# Fitting a minibinder to a Hymenobacter protein

The starting design is a 64-residue minibinder with three helices, the second lying along the target and supplying much of the interface. The target is a maleylpyruvate isomerase N-terminal domain-containing protein from Hymenobacter siberiensis.

Target sequence: MTFSFFACSCLSCRPPSPIITLPLFPELDRLLLELLPSLTPADWQRPTLAREWTVQDVAAHLLDGNLRTFSMLRDGHFGEAPADTSYAGIVAYLNRLNADWVRAARRLSPAALIELLAQSGCEYTAYLNTLDPWAPAAFAVAWAGESASLNWFHMACDYTEKWHRQQLNQHRCGPDRAADATGIFFSHLLRQ

Starting design: MTEEDRKQAEELYDEAERLAEEYADRGDTDNLNYQFLRAIAARLYYILQNEEAEFDLDALFQGY

A model of the two together, with the target as the first chain:
Amino acid sequence: MTFSFFACSCLSCRPPSPIITLPLFPELDRLLLELLPSLTPADWQRPTLAREWTVQDVAAHLLDGNLRTFSMLRDGHFGEAPADTSYAGIVAYLNRLNADWVRAARRLSPAALIELLAQSGCEYTAYLNTLDPWAPAAFAVAWAGESASLNWFHMACDYTEKWHRQQLNQHRCGPDRAADATGIFFSHLLRQ
Amino acid sequence: MTEEDRKQAEELYDEAERLAEEYADRGDTDNLNYQFLRAIAARLYYILQNEEAEFDLDALFQGY
């Protein structure tokens, strides 16, 4: 009871203000396409903060995200559905899909990944620009606990993944990168 | 969600909000990092409001 009143009641009454990320995807994509061609063969094999994935695996995962947006949202093709539609079931299903794709995609060269990311990134941004951020999304963000959502929330979720994955790829750290606001945030995230 | 996970998510939510406020105080709201911090805070808000949700750091990176 006391916890609920202090922490939850104030937040539960006021959902977040809309966040418009749509105009930012072109710049995020540009940064990715500057980064990836600059990487050495050794860089592509470096481990990342996504503990199971190298830099190359993260790039492949970003490609999967673009292609699944086309298949699911643009084309209405969802493939096989999760057998268990509980929260935990959906999370396990998504983790398995991601792992299966990344493992299969390891036969793609870095050059092939760059070419596919350049084309699909452009098409991804073009597709998102056909959507009204204020209109209801095609489906809820169930894994985040959202039972209904607007397009702006889906776009914001995609933005955080692309931003985070790009920062993982760009992470060449010495301690000095932990000094900016995002480095401080990631330090908290990783310590927990 | 465990009490430890809830506390961790609450701390990250508070930190994301605090960092976003620093950008806003400087008028730097066109910054890619500002919008990331706001978006991640929004995701954490919904996770914290859902009693069935589990907090997983990797979930912050997954679409759909």

All structures here are predicted, and every outcome is computed from their interfaces rather than measured.

Along the binder's second helix, Leu32 rests against target Leu24, Glu27 and Tyr159, Phe36 meets target Thr160, Trp163 and Phe185, and Arg43 hydrogen-bonds to Thr160. The first helix leans on the target's C-terminal end, while the binder's tail reaches target Leu94 and Phe139. Each round mutates the incumbent, the best design so far.

## The central helix and its neighbours

Round 1 combines L32F, L57Q, D58N and Q62R, and ranks far lower. No reliable pose emerges, so the new contacts are unknown. Phenylalanine may crowd Leu32's site, while glutamine replaces a leucine that lay against target Leu189.

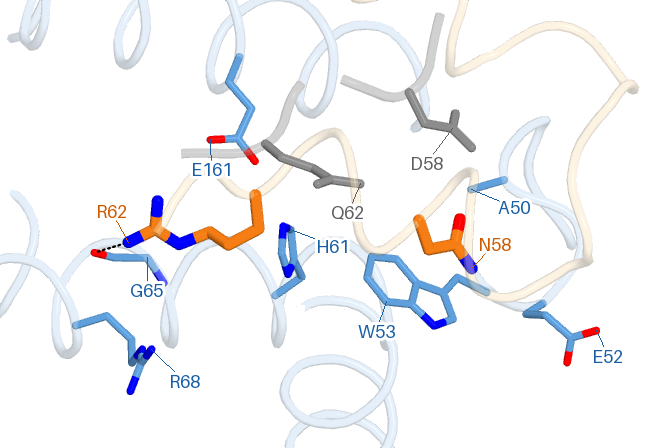
Q62R and D58N, with old side chains gray, new ones orange and target residues, including Trp53, Arg68 and Glu161, blue. These views use one predicted model apiece and draw its polar contacts as dashes; some don't hold up in repeat predictions, and the text doesn't count them.

In round 2, L12Q, E15L, F36V and F61L make predicted affinity fall sharply. Binder Gln12 and Leu15 both touch target Phe185 and His188, but Val36 gives up the ring's packing and only grazes target Thr182, and Leu61 scarcely reaches target His164. The binder shifts, and its Leu32 loses target Tyr159. Shrinking both aromatics probably leaves the interface underfilled.

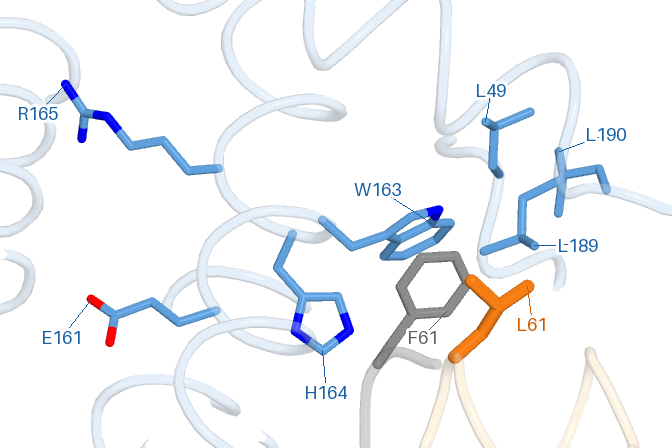
F61L among target Leu49, Trp163, His164 and Leu189.

Round 3, with N33S, L37I, R43N and E54M, ranks lower. Ser33 hydrogen-bonds to target Asp180 instead of Trp163, and Ile37 trades target Phe185 for Thr182. Asn43 keeps target Phe153 but seems too short to bond with Thr160. Met54 preserves the contacts with target Tyr87.

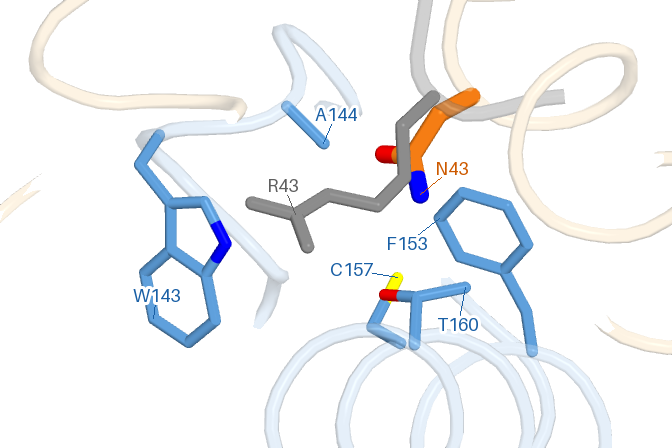
R43N beside target Trp143, Phe153, Cys157 and Thr160.

Round 4's R6L, Q8L, A39N and E54A are expected to hurt badly, and the binder cannot be placed with confidence. Leucine cannot make Gln8's hydrogen bond to target Gln192, and asparagine may be too large where Ala39 met target Ala156.

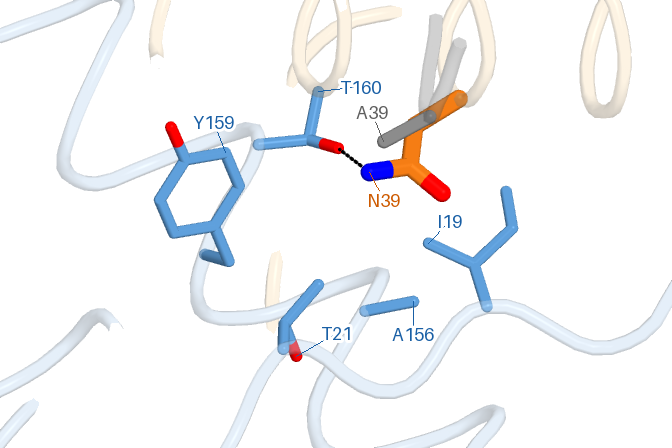
A39N near target Ala156, Tyr159 and Thr160.

With E15R, A16I, Y23L and L32V, round 5 also ranks far lower and lacks a dependable pose. Isoleucine adds bulk where Ala16 touched target Phe185, and valine may not span Leu32's site, though neither suspicion is tested alone.

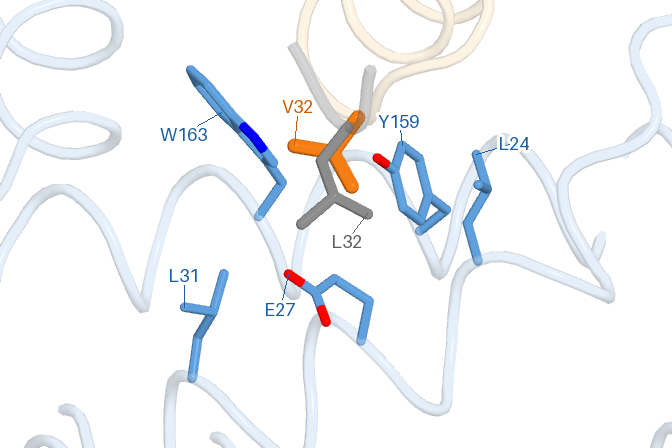
L32V with target Leu24, Glu27 and Tyr159.

Round 6 pairs F36M with F61Y, and predicted affinity falls. Met36 retains target Trp163 but loses Thr160 and Phe185. Tyr61 stays on target His164 and adds a hydrogen bond from its backbone to Arg165 as the binder moves. A flexible methionine may fill position 36 less well than a flat ring.

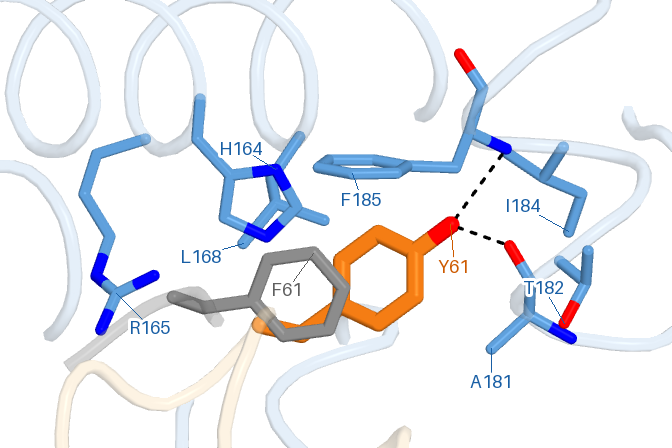
F61Y near target His164 and Arg165, with the old binder overlaid on the new pose.

## The tail and the target's aromatic patch

Round 7 brings L19Q, F36L, Y45R and Y64F, together expected to reduce affinity greatly. With no trustworthy pose, the cause is uncertain, but the set replaces side chains that covered target Phe185, Trp163, Pro15 and Pro16.

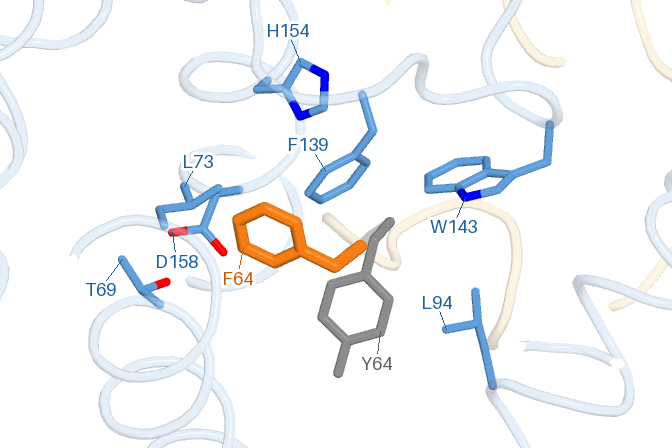
Y64F amid target Leu94, Phe139, Trp143 and His154.

Round 8 tries Y64F alone, and it ranks higher. Tyr64 touched target Leu94 and Phe139, whereas Phe64 nestles against Phe139, Val141 and Trp143. Dropping the hydroxyl plausibly suits this nonpolar patch. Binder Tyr23 also gains a hydrogen bond to target Asp180. Y64F is carried forward, and suspicion for round 7 falls on its companions.

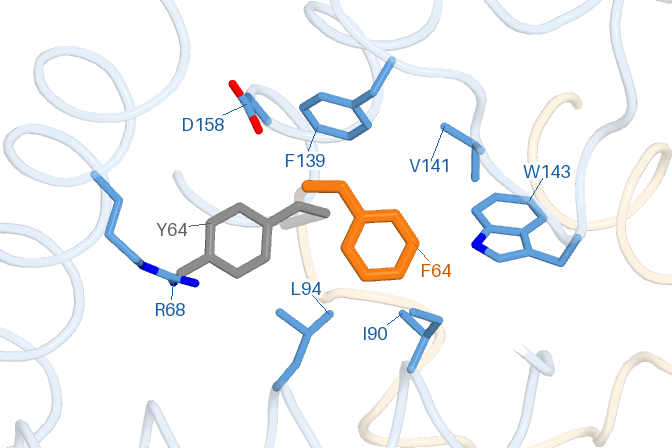
Y64F beside target Phe139, Val141 and Trp143.

## Along the second helix

N33I, in round 9, is expected to hurt. Isoleucine touches target Trp163 but cannot hydrogen-bond to it as Asn33 did, and binder Tyr23 loses its bond to target Asp180. Position 33 appears to favor a polar partner for the tryptophan.

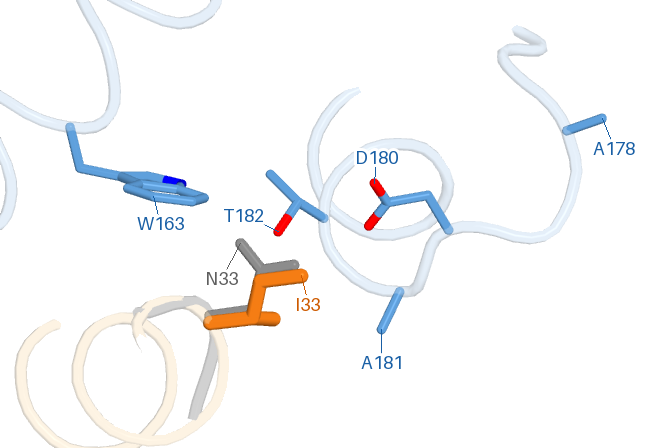
N33I near target Trp163, Asp180 and Thr182.

Round 10 introduces R6Q and L32E, and predicted affinity falls steeply, leaving no convincing pose. Binder Arg6 had no stable target contact, so the likelier cause is putting a charge in Leu32's largely nonpolar site, beside the target's acidic Glu27.

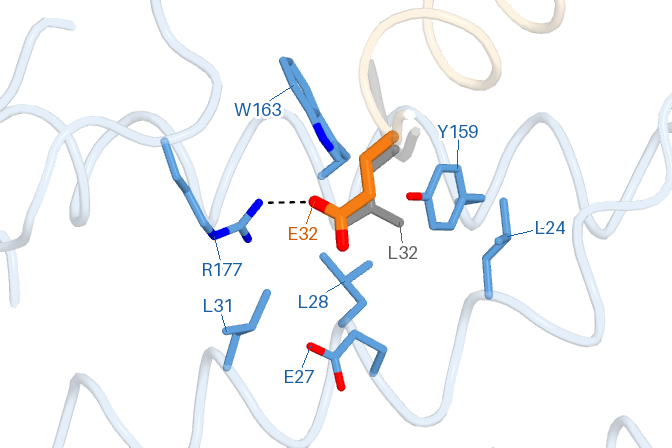
L32E among target Leu24, Glu27 and Tyr159.

Round 11, carrying D14P, I40N, Y45A and Y46R, ranks far lower, again without a settled pose. Proline may disrupt the first helix, while the other mutations replace hydrophobic surfaces that met target Thr160, Pro16 and Phe153.

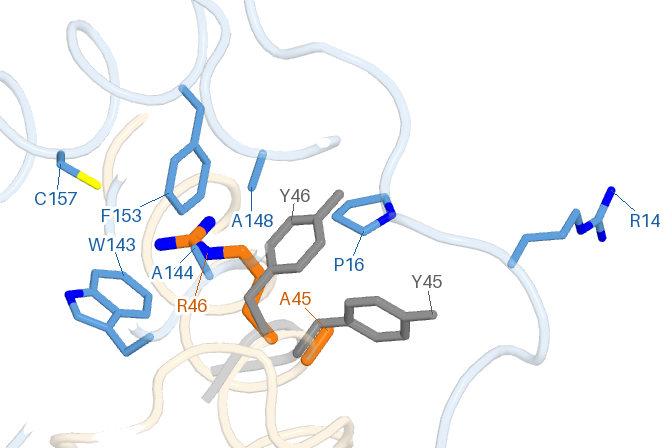
Y46R and Y45A overlaid on the earlier pose, near target Pro16, Ala144 and Phe153.

Round 12 tests N33D, and the ranking is essentially unchanged. Aspartate keeps the hydrogen bond to target Trp163 and rests against Trp163 and Thr182, although the bond from binder Tyr23 to target Asp180 disappears. A similarly sized hydrogen-bond acceptor apparently serves as well as asparagine. The incumbent stays.

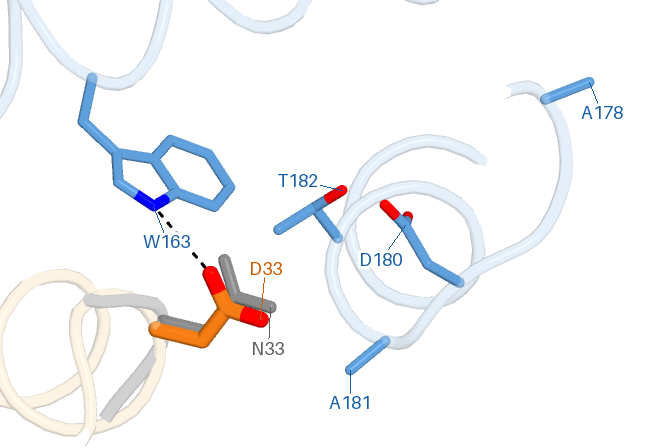
N33D beside target Trp163 and Thr182.

In round 13, N33D plus A42I is expected to enhance affinity. Asp33 again bonds to target Trp163. Where Ala42 reached only target Pro16, Ile42 also meets Ile19, Trp152 and Phe153. Since N33D alone was neutral, the gain probably comes from isoleucine filling this hydrophobic space. Both mutations join the incumbent.

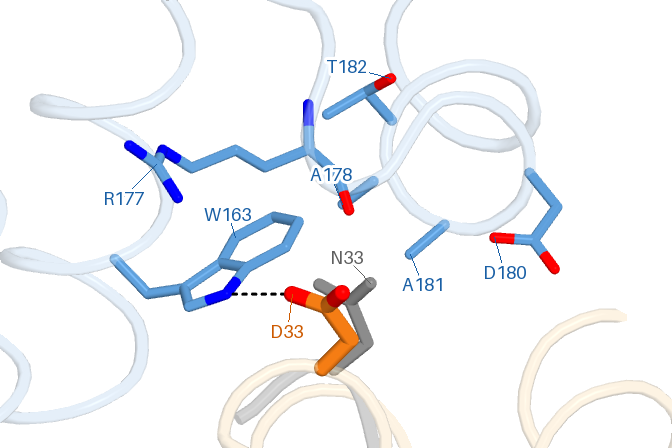
N33D with target Trp163, Arg177 and Asp180.

Round 14 applies Q35A, R43K, Y46N and D58E, and predicted affinity rises. Ala35 keeps target Tyr159 but releases Leu24, and Lys43 preserves arginine's contact with target Cys157 and bond to Thr160. Asn46 touches target Gly145 in place of Ala144 and Phe153. Glu58 forms a salt bridge with target Arg165, where the shorter aspartate had no steady partner. That bridge is an appealing explanation, but it is not isolated. All four mutations are kept.

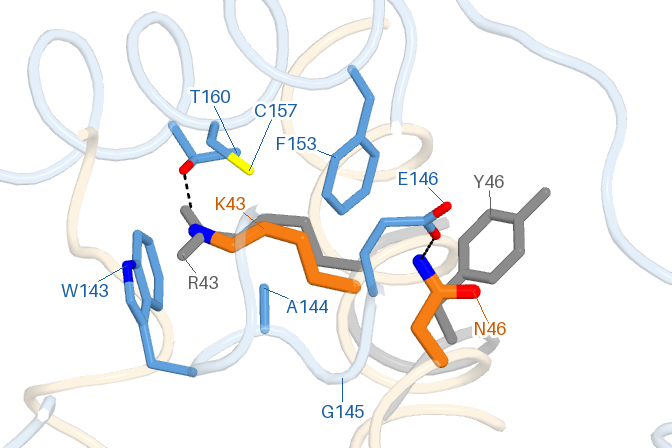
Y46N and R43K near target Gly145, Phe153, Cys157 and Thr160.

## The third helix and its loops

A59L leaves predicted affinity about level in round 15. Leucine extends alanine's contact with target Val91 to Tyr87 and Trp143, and binder Asp33 gains a salt bridge to target Arg177. The contacts do not explain why this brings no benefit. The incumbent keeps Ala59.

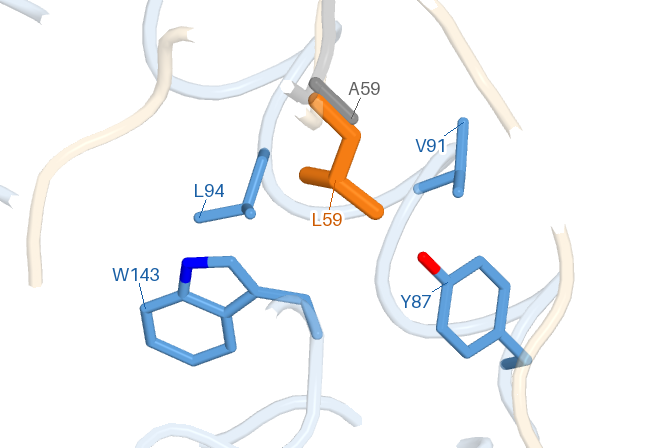
A59L among target Tyr87, Val91 and Trp143.

Round 16 combines K43E, N50S, E54W and F64Y, and ranks lower. Binder positions 43, 50 and 54 keep their contacts, but Tyr64 finds no steady partner, whereas the incumbent's Phe64 now lies on target His154. The binder moves, losing the salt bridge to target Arg165 and its backbone bonds to target Glu161. A penalty for the hydroxyl would agree with round 8, though the charge reversal at 43 may contribute.

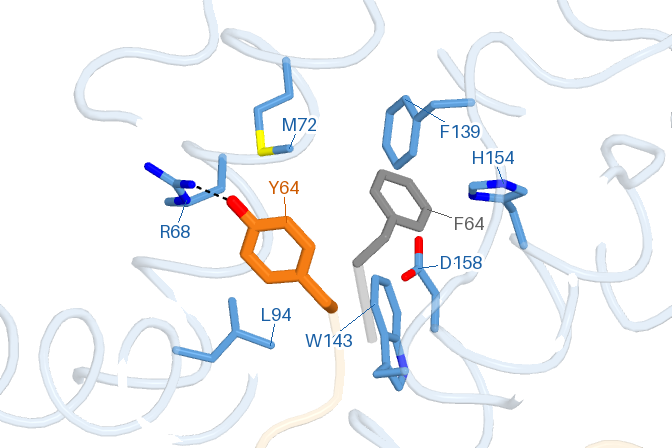
F64Y near target Phe139, Trp143 and His154.

Round 17's E10K, E52I, E54L and D56E are expected to reduce affinity substantially. Ile52 finds target Trp143, but Leu54 loses the backbone bond and packing with target Tyr87, and Lys10 and Glu56 make no lasting contact. In the altered pose, binder Leu57 leaves target Leu189, and Phe61 leaves target Glu161 and His164. The changed loop may be pulling the third helix out of place.

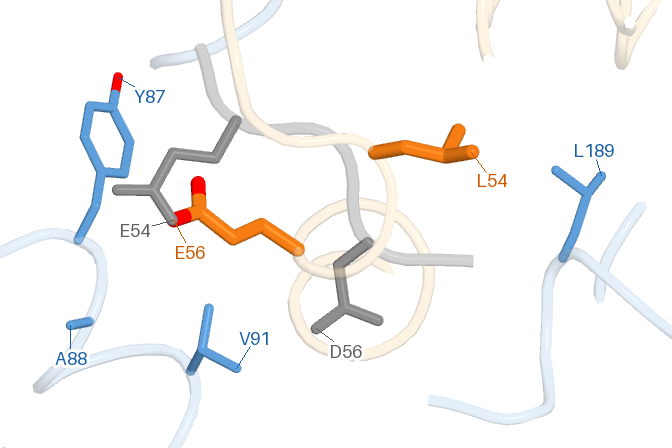
E54L and D56E near target Tyr87 and Val91, with the old binder overlaid on the new pose.

## What this target wants

The best design is the one from round 14. It carries N33D, Q35A, A42I, R43K, Y46N, D58E and Y64F, ranks far higher than the start, and has a confidently predicted interface.

Final design: MTEEDRKQAEELYDEAERLAEEYADRGDTDNLDYAFLRAIAIKLYNILQNEEAEFDLEALFQGF

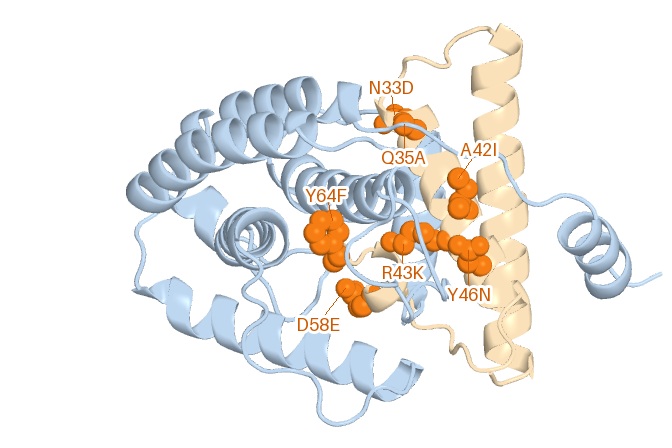
The final complex, with the target pale blue, the binder pale orange and side chains that differ from the start as orange spheres.

The predictions favor a central helix with a well-fitted hydrophobic face: Leu32 against target Leu24 and Tyr159, Phe36 against Trp163 and Phe185, a small Ala39 against Ala156, Ile40 against Thr160, and Ile42 among Pro16, Ile19, Trp152 and Phe153. Beyond that helix, they favor Phe61 on target His164 and phenylalanine over tyrosine at binder position 64.

The preferred polar residues are aspartate or asparagine at 33 for target Trp163, lysine or arginine at 43 for target Thr160, and possibly glutamate at 58 for target Arg165. The binder's backbone adds hydrogen bonds to target Tyr87 and Glu161.

The predictions disfavor isoleucine at 33, replacing Leu32 or Phe36, and extensive changes to the loop before the third helix. The evidence is cleanest at binder positions 33, 42 and 64; the other preferences rest on grouped mutations and remain inferences.